The target was FtrA, a transcriptional activator from Yersinia, and the sequence used may cover just one domain. The binder was an antibody Fv. No assay was run: every structure and every effect on binding described here is a model's prediction.

Target sequence: MPVAKETHRDIAKLMERGRGTLGKNWTISQMAAELALSERTFLRRFSAATGQTPKIWLQHEKMHRAKVLLESDQMNITAIAEYCGFQTIEGFRDAFRQTIGITPAVYRRRFKYN

Starting antibody: VH: EVQLVESGGGLVQPGGSLRLSCAASGFTIDDKSMHWVRQAPGKGLEWVGWIDLEDDYTDYADSVKGRFTISADTSKNTAYLQMNSLRAEDTAVYYCARLMGPSGYWGQGTLVTVSS VL: DIQMTQSPSSLSASVGDRVTITCRASQDILEILAWYQQKPGKAPKLLIYSADILKSGVPSRFSGSGSGTDFTLTISSLQPEDFATYYCQQLYSNHITFGQGTKVEIK

Here is the predicted structure of the unmutated complex.
Amino acid sequence: MPVAKETHRDIAKLMERGRGTLGKNWTISQMAAELALSERTFLRRFSAATGQTPKIWLQHEKMHRAKVLLESDQMNITAIAEYCGFQTIEGFRDAFRQTIGITPAVYRRRFKYN
Amino acid sequence: EVQLVESGGGLVQPGGSLRLSCAASGFTIDDKSMHWVRQAPGKGLEWVGWIDLEDDYTDYADSVKGRFTISADTSKNTAYLQMNSLRAEDTAVYYCARLMGPSGYWGQGTLVTVSS
Amino acid sequence: DIQMTQSPSSLSASVGDRVTITCRASQDILEILAWYQQKPGKAPKLLIYSADILKSGVPSRFSGSGSGTDFTLTISSLQPEDFATYYCQQLYSNHITFGQGTKVEIK
Repeated sequence: MPVAKETHRDIAKLMERGRGTLGKNWTISQMAAELALSERTFLRRFSAATGQTPKIWLQHEKMHRAKVLLESDQMNITAIAEYCGFQTIEGFRDAFRQTIGITPAVYRRRFKYN
Repeated sequence: EVQLVESGGGLVQPGGSLRLSCAASGFTIDDKSMHWVRQAPGKGLEWVGWIDLEDDYTDYADSVKGRFTISADTSKNTAYLQMNSLRAEDTAVYYCARLMGPSGYWGQGTLVTVSS
Repeated sequence: DIQMTQSPSSLSASVGDRVTITCRASQDILEILAWYQQKPGKAPKLLIYSADILKSGVPSRFSGSGSGTDFTLTISSLQPEDFATYYCQQLYSNHITFGQGTKVEIK
């Protein structure tokens, strides 16, 4: 079944909860368990509903949140990484560079002086 | 095994200078943050300052600003705390630490005694 | 600088007691608060980060709660090894600050 209305609602609810708890280090296993699905079924249904993997989606949500916090210029970059659920500052920096194209420090500098 | 080892503590006279080292092992310090925290005998914890090695940004507690300088040498995987114009109230155990909660580590500290 | 005010400064408790320590920040720090335990002659040991996340290897009798300005560390059933000094710490701003500490003593 390529698209089920109940499946879309369940995925949408999980995504909303994930956005509210980015610091929680969600795993594929935990996401699947939340919906009472196997990991394989969860991955297939998530991709069908959203067009992306849960891992890629979660990383994009974390990067969106980080951009907003960097723009405020009030939070320590290490604190932003922790708030966004990263285990290390280097992991945060790598993910931010891969997604945004520049480091968090460079991003903050450019925003501040624009 | 991740480890932070402070060294360079000792007895110094008021007005003197001392440089502390924080040698890291089990990870590389390049592009990471490193903090110094001190604790006077029988007192609480006091943040001293930090360096963000991504851009070498430093900042310091007001009590040490202008007297202390934090630096690092990534080729030696070591951070430094240069302490100048030392005062009796700078007497403390000095820790280096990474303070990001999920990946935080503390050294065991090195004692600095400022006494005439 | 963000002021971190702990309460109480000290307390006496018996093994098995429920202990509660509070920490108030002078401004909103979201959930960017850590709790540390320190025993004499030792480096501080992280117990809780992000206000309520238990560090790996820390006993489940420790818990944290709060956000914004008001935070609480709870020890549900005090054990002999829990007699120590506890510190809260904000990492929200570049100027890191600690609470003044709470000494938990055996009654």

Numbering runs sequentially along each chain. Antibody residues are marked HC (heavy chain) or LC (light chain), and unmarked residues belong to the target.

The site centered on two helical stretches, T78 to Y83 and I89 to R97, with neighboring loops at Q74 to N76 and F86 to T88. Each variant was built on the best design so far, the incumbent, and compared with it.

## LC L30→D

In CDR-L1, LC L30 rested against M75 and Y83. The aspartate variant was predicted to bind less avidly than the incumbent, and the swap was dropped.

No reliable pose emerged. Methionine and tyrosine offer a largely nonpolar surface, which probably suited leucine better than a short, charged group that prefers water.

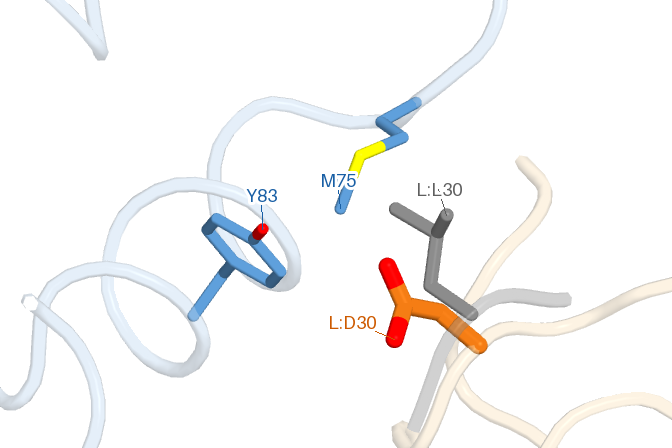
LC L30→D beside M75 and Y83, with the old side chain in gray, the new one in orange and target residues in blue. The close-ups each come from a single predicted structure, whose polar contacts are dashed; the text goes by what most predictions agree on, which may be fewer bonds.

## LC Y92→K

LC Y92, in CDR-L3, lay against M75 and shared a backbone-to-backbone hydrogen bond with N76. Think of lysine here as a neutral swap for predicted binding. The incumbent stayed.

Both interactions survived, and LC L91 picked up contact with A79. Lysine's long hydrocarbon stem could plausibly stand in for the ring, while the backbone bond needed no particular side chain.

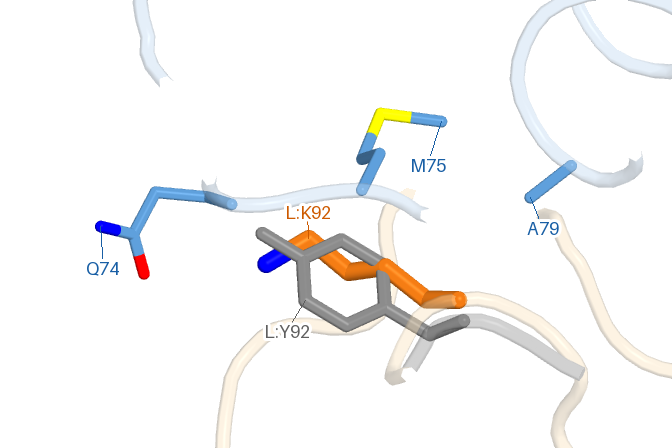
LC Y92→K with Q74, M75 and A79.

## HC P102→R

HC P102, in CDR-H3, nestled against E82 and Q87. With arginine in its place, modelled affinity worsened, so proline was retained.

Arginine might look like a natural partner for E82, but the complex could not be modelled with confidence. Proline is compact and restricts the backbone, and a long, flexible replacement may have disturbed the loop's fit.

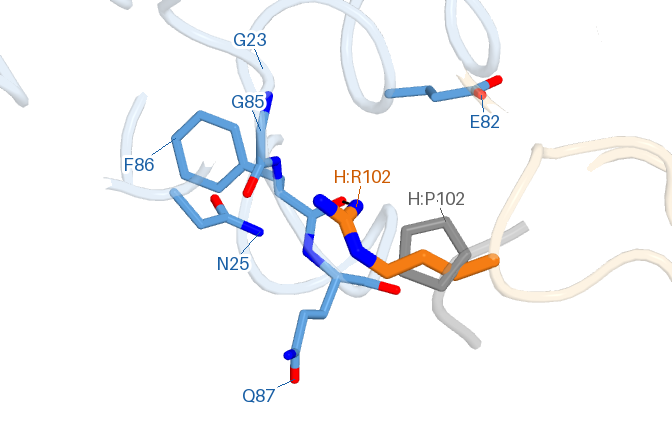
HC P102→R among G23, N25, E82, G85, F86 and Q87.

## HC D31→R

HC D31, in CDR-H1, hydrogen-bonded to R93 through its backbone. Reversing its charge came out positive for computed binding, and this variant became the incumbent.

The arginine kept the backbone bond and added a salt bridge to D94. That new pairing likely outweighed both its closeness to the positive R97 and the loss of packing between HC S103 and T88.

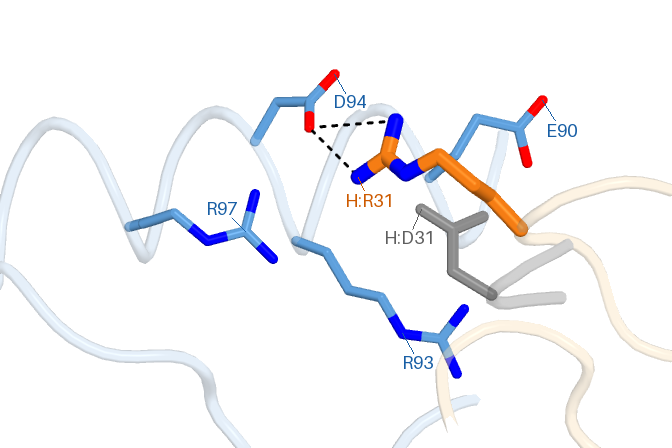
HC D31→R with E90, R93, D94 and R97.

## LC Y92→N

In the new incumbent, LC Y92 touched Q74 as well as M75 and still made its backbone bond with N76. Asparagine was predicted to reduce affinity and was not kept.

The M75 contact and backbone bond remained, but the Q74 contact went. Elsewhere, LC L91 gained packing on T78 and A79, while LC D52 lost a salt bridge to K24. Since lysine had been tolerated, the position seemed to need reach more than an aromatic ring.

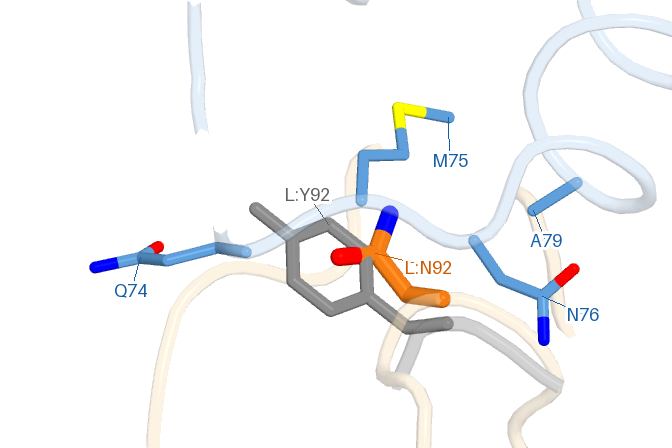
LC Y92→N with Q74, M75, N76 and A79.

## HC G101→M and HC S103→E

These swaps flanked the CDR-H3 proline. The backbone of HC G101 hydrogen-bonded to E82, and HC S103 bonded to the backbone of Q87. The model suggested that the pair left affinity far lower than before, and both were discarded.

There was no trustworthy pose to inspect. Methionine may have crowded the loop, or glutamate may have been repelled by acidic residues such as E90, but this variant could not separate the two.

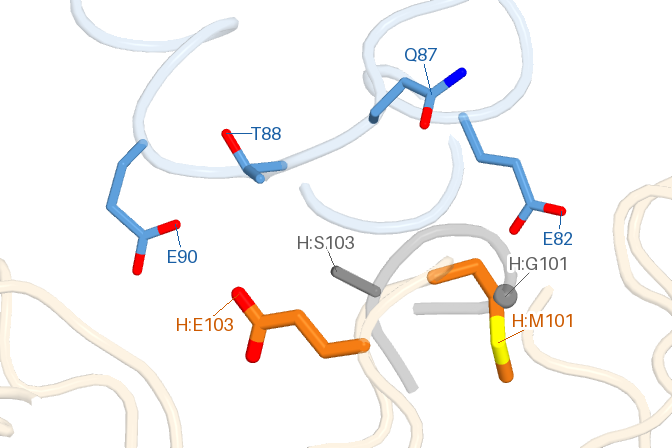
HC G101→M and HC S103→E with E82, Q87, T88 and E90.

## HC K32→R and LC Y92→N

HC K32, in CDR-H1, leaned on E90 and formed a salt bridge with it, while LC Y92 contacted Q74, M75 and N76. The double variant was expected to bind far less avidly than the incumbent and was set aside.

Its pose was too uncertain to read. LC Y92→N alone had been a smaller setback, so the bulkier arginine apparently added to the cost in this combination, despite preserving the charge.

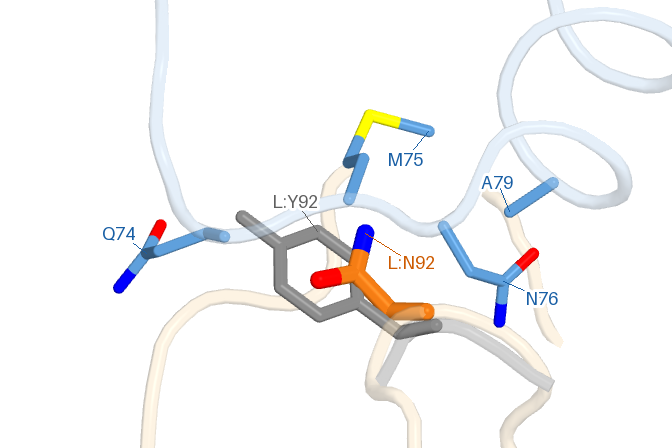
LC Y92→N with Q74, M75, N76 and A79.

## LC N94→T

LC N94, in CDR-L3, sat against N76. Threonine amounted to a downgrade in predicted binding, so asparagine stayed.

The new side chain still touched N76, and the contacts did not explain the decline. Threonine branches close to the backbone, which may have been awkward for this loop.

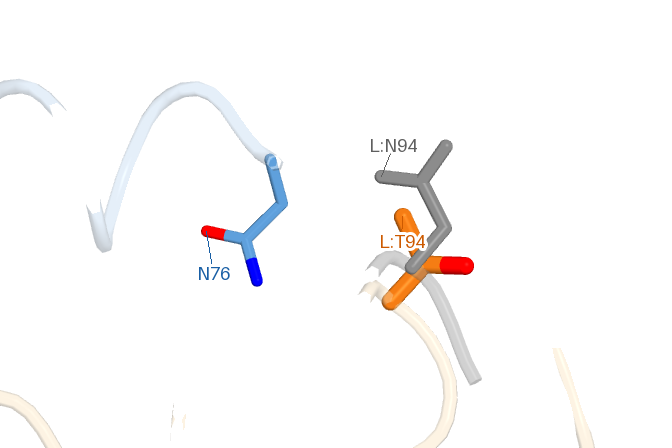
LC N94→T beside N76.

## HC E54→R

HC E54, in CDR-H2, packed against R93 and formed a salt bridge with R97. With arginine there, computed affinity worsened sharply, and the swap was rejected.

No dependable pose was found. The likely cause was electrostatic: the swap removed a partner for R97 and brought a positive charge toward the target's arginines. Unlike HC R31, it may have had no acidic partner within reach.

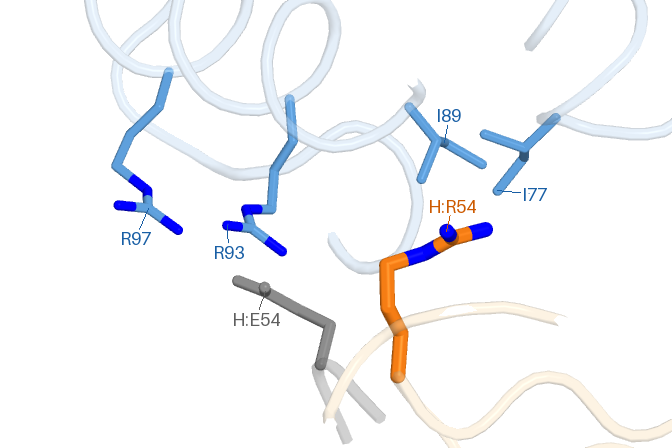
HC E54→R with I77, I89, R93 and R97.

## LC N94→L

Next, leucine replaced LC N94, the neighbor of N76. The computed outcome was negative for binding, and the incumbent held.

Like threonine, leucine kept the contact, leaving no obvious explanation. A polar target residue may offer little reward for a greasier partner, or the loop may have preferred the backbone shapes that asparagine adopts more easily.

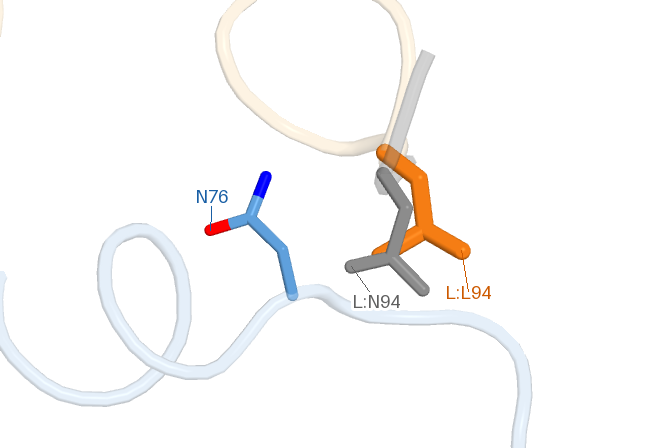
LC N94→L beside N76.

## HC K32→R and LC S93→I

HC K32 was paired with E90, and LC S93, in CDR-L3, made a backbone hydrogen bond to N76. Together, the swaps were predicted to reduce affinity, and neither was carried forward.

Arginine preserved the packing and salt bridge with E90. Isoleucine lost the N76 bond and lay against Q74 instead. LC N94 gained a hydrogen bond to N76, but LC L91 lost its backbone bond there, and the bridge from LC D52 to K24 disappeared. The rearrangement around N76 might have been costly, though blame could not be assigned to either swap.

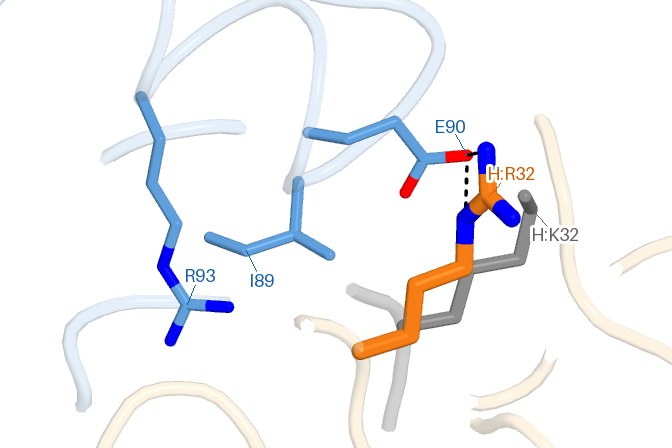
HC K32→R with I89, E90 and R93.

## HC S33→E

HC S33, in CDR-H1, only grazed I89. The model suggested that glutamate left affinity higher than before, making this the new incumbent.

The contacts did not account for the gain. Glutamate also just brushed I89, and the bridge from LC D52 to K24 was lost. That bridge had now vanished in both favored and disfavored variants, so it seemed a poor guide.

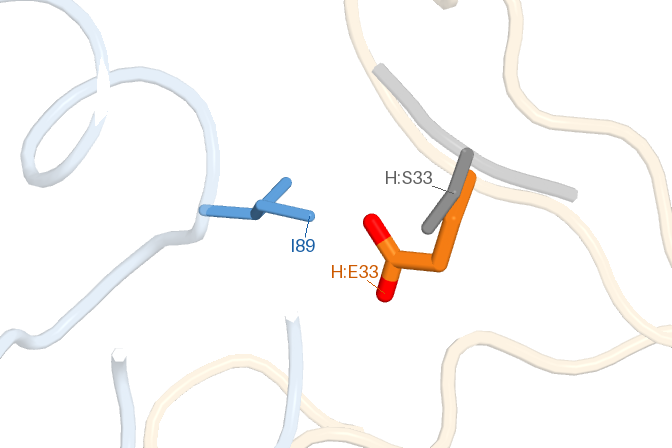
HC S33→E beside I89.

## HC G101→S

This time HC G101, with its backbone bond to E82, was changed alone. The serine variant was predicted to bind far less avidly than the incumbent, and glycine stayed.

Serine kept the bond and even added a side-chain hydrogen bond to E82. However, LC Y49 lost its packing on E82, LC S50 lost its backbone bond to it, and HC R31 was no longer near R97. Even a small side chain seemed to disrupt how the two chains met E82, consistent with the earlier methionine-containing variant.

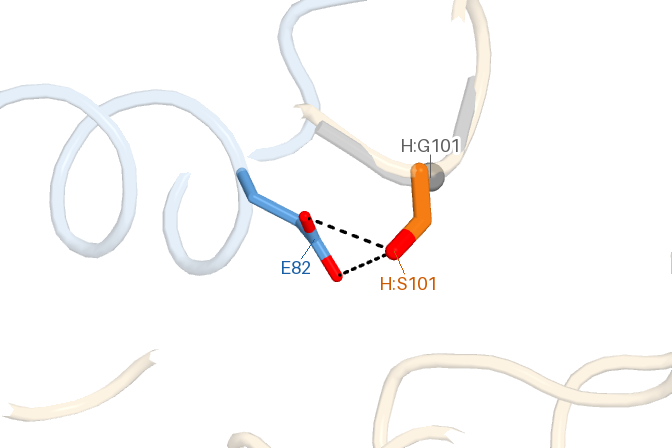
HC G101→S beside E82.

## LC E31→N and LC N94→G

LC E31, in CDR-L1, made only glancing contact with Y83, as did LC N94 with N76 by this stage. Think of the pair as an upgrade to predicted binding. Both swaps entered the incumbent.

LC N31 settled against Y83, and LC G94 made a backbone hydrogen bond to N76. HC S103 gained a backbone bond with Q87 and packing on T88, and LC L91 reached T78. In exchange, HC M100 lost contact with Q87, LC I32 with M75, and LC Y49 with E82.

Removing a negative charge near the acidic E82 may have helped. So may glycine's backbone freedom, which would fit the results for threonine and leucine. Neither swap was tried alone, so the credit belonged to the pair.

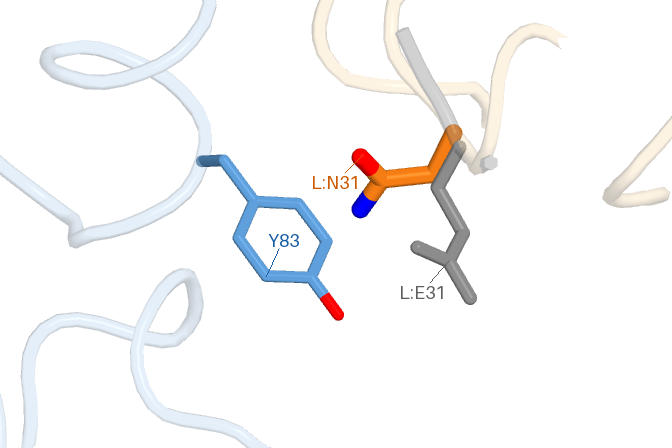
LC E31→N beside Y83.

## LC S50→T

LC S50, in CDR-L2, hydrogen-bonded to E82 through both backbone and side chain. With threonine, modelled affinity was about the same, and the incumbent was left unchanged.

Both bonds persisted. Threonine retained the hydroxyl, and there was apparently room for its extra methyl group.

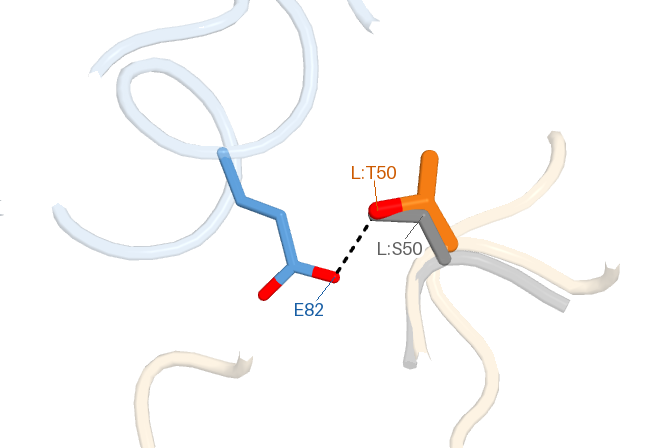
LC S50→T beside E82.

## What the target wants

The best design carried HC D31→R, HC S33→E, LC E31→N and LC N94→G. It had a confidently modelled interface and was predicted to bind far better than the starting antibody.

Final antibody: VH: EVQLVESGGGLVQPGGSLRLSCAASGFTIDRKEMHWVRQAPGKGLEWVGWIDLEDDYTDYADSVKGRFTISADTSKNTAYLQMNSLRAEDTAVYYCARLMGPSGYWGQGTLVTVSS VL: DIQMTQSPSSLSASVGDRVTITCRASQDILNILAWYQQKPGKAPKLLIYSADILKSGVPSRFSGSGSGTDFTLTISSLQPEDFATYYCQQLYSGHITFGQGTKVEIK

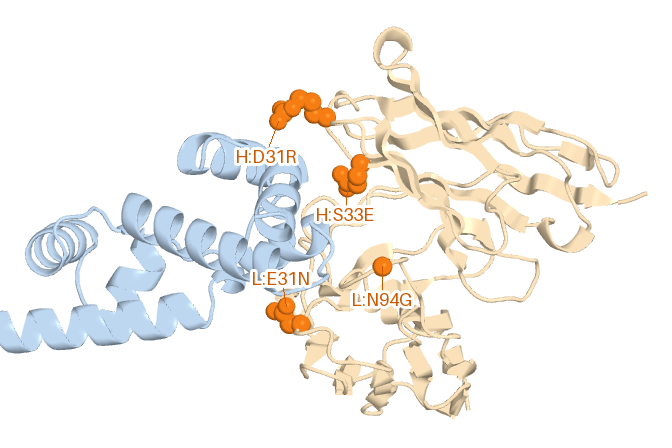
The whole final complex, with the target in pale blue, the binder in pale orange and the side chains that differ from the start as orange spheres.

The predictions favored matching charges residue by residue along the helix from E90 to R97. HC R31 paired with D94, HC K32 and HC R98 with E90, HC D52 with R93, and HC E54 with R97. HC E33 was also favored, for unclear reasons, despite ending up near the like-charged E90.

At the center, HC M100 lay against T78, A81, E82, F86, T88 and I89, although no variant tested it. Beside it, the predictions favored keeping HC G101, HC P102 and HC S103, with a small hydroxyl side chain at LC 50 to meet E82.

Around M75 and Y83, they favored nonpolar leucine at LC 30 and a long side chain at LC 92. They also favored neutral LC N31 together with flexible LC G94, whose backbone joined those of LC L91 and LC Y92 in bonding to N76.

The changes to avoid, on these predictions, were a side chain at HC 101, arginine at HC 54 or HC 102, aspartate at LC 30, asparagine at LC 92, and threonine or leucine at LC 94. Arginine at HC 32 was suspect, though it was only tried alongside other swaps.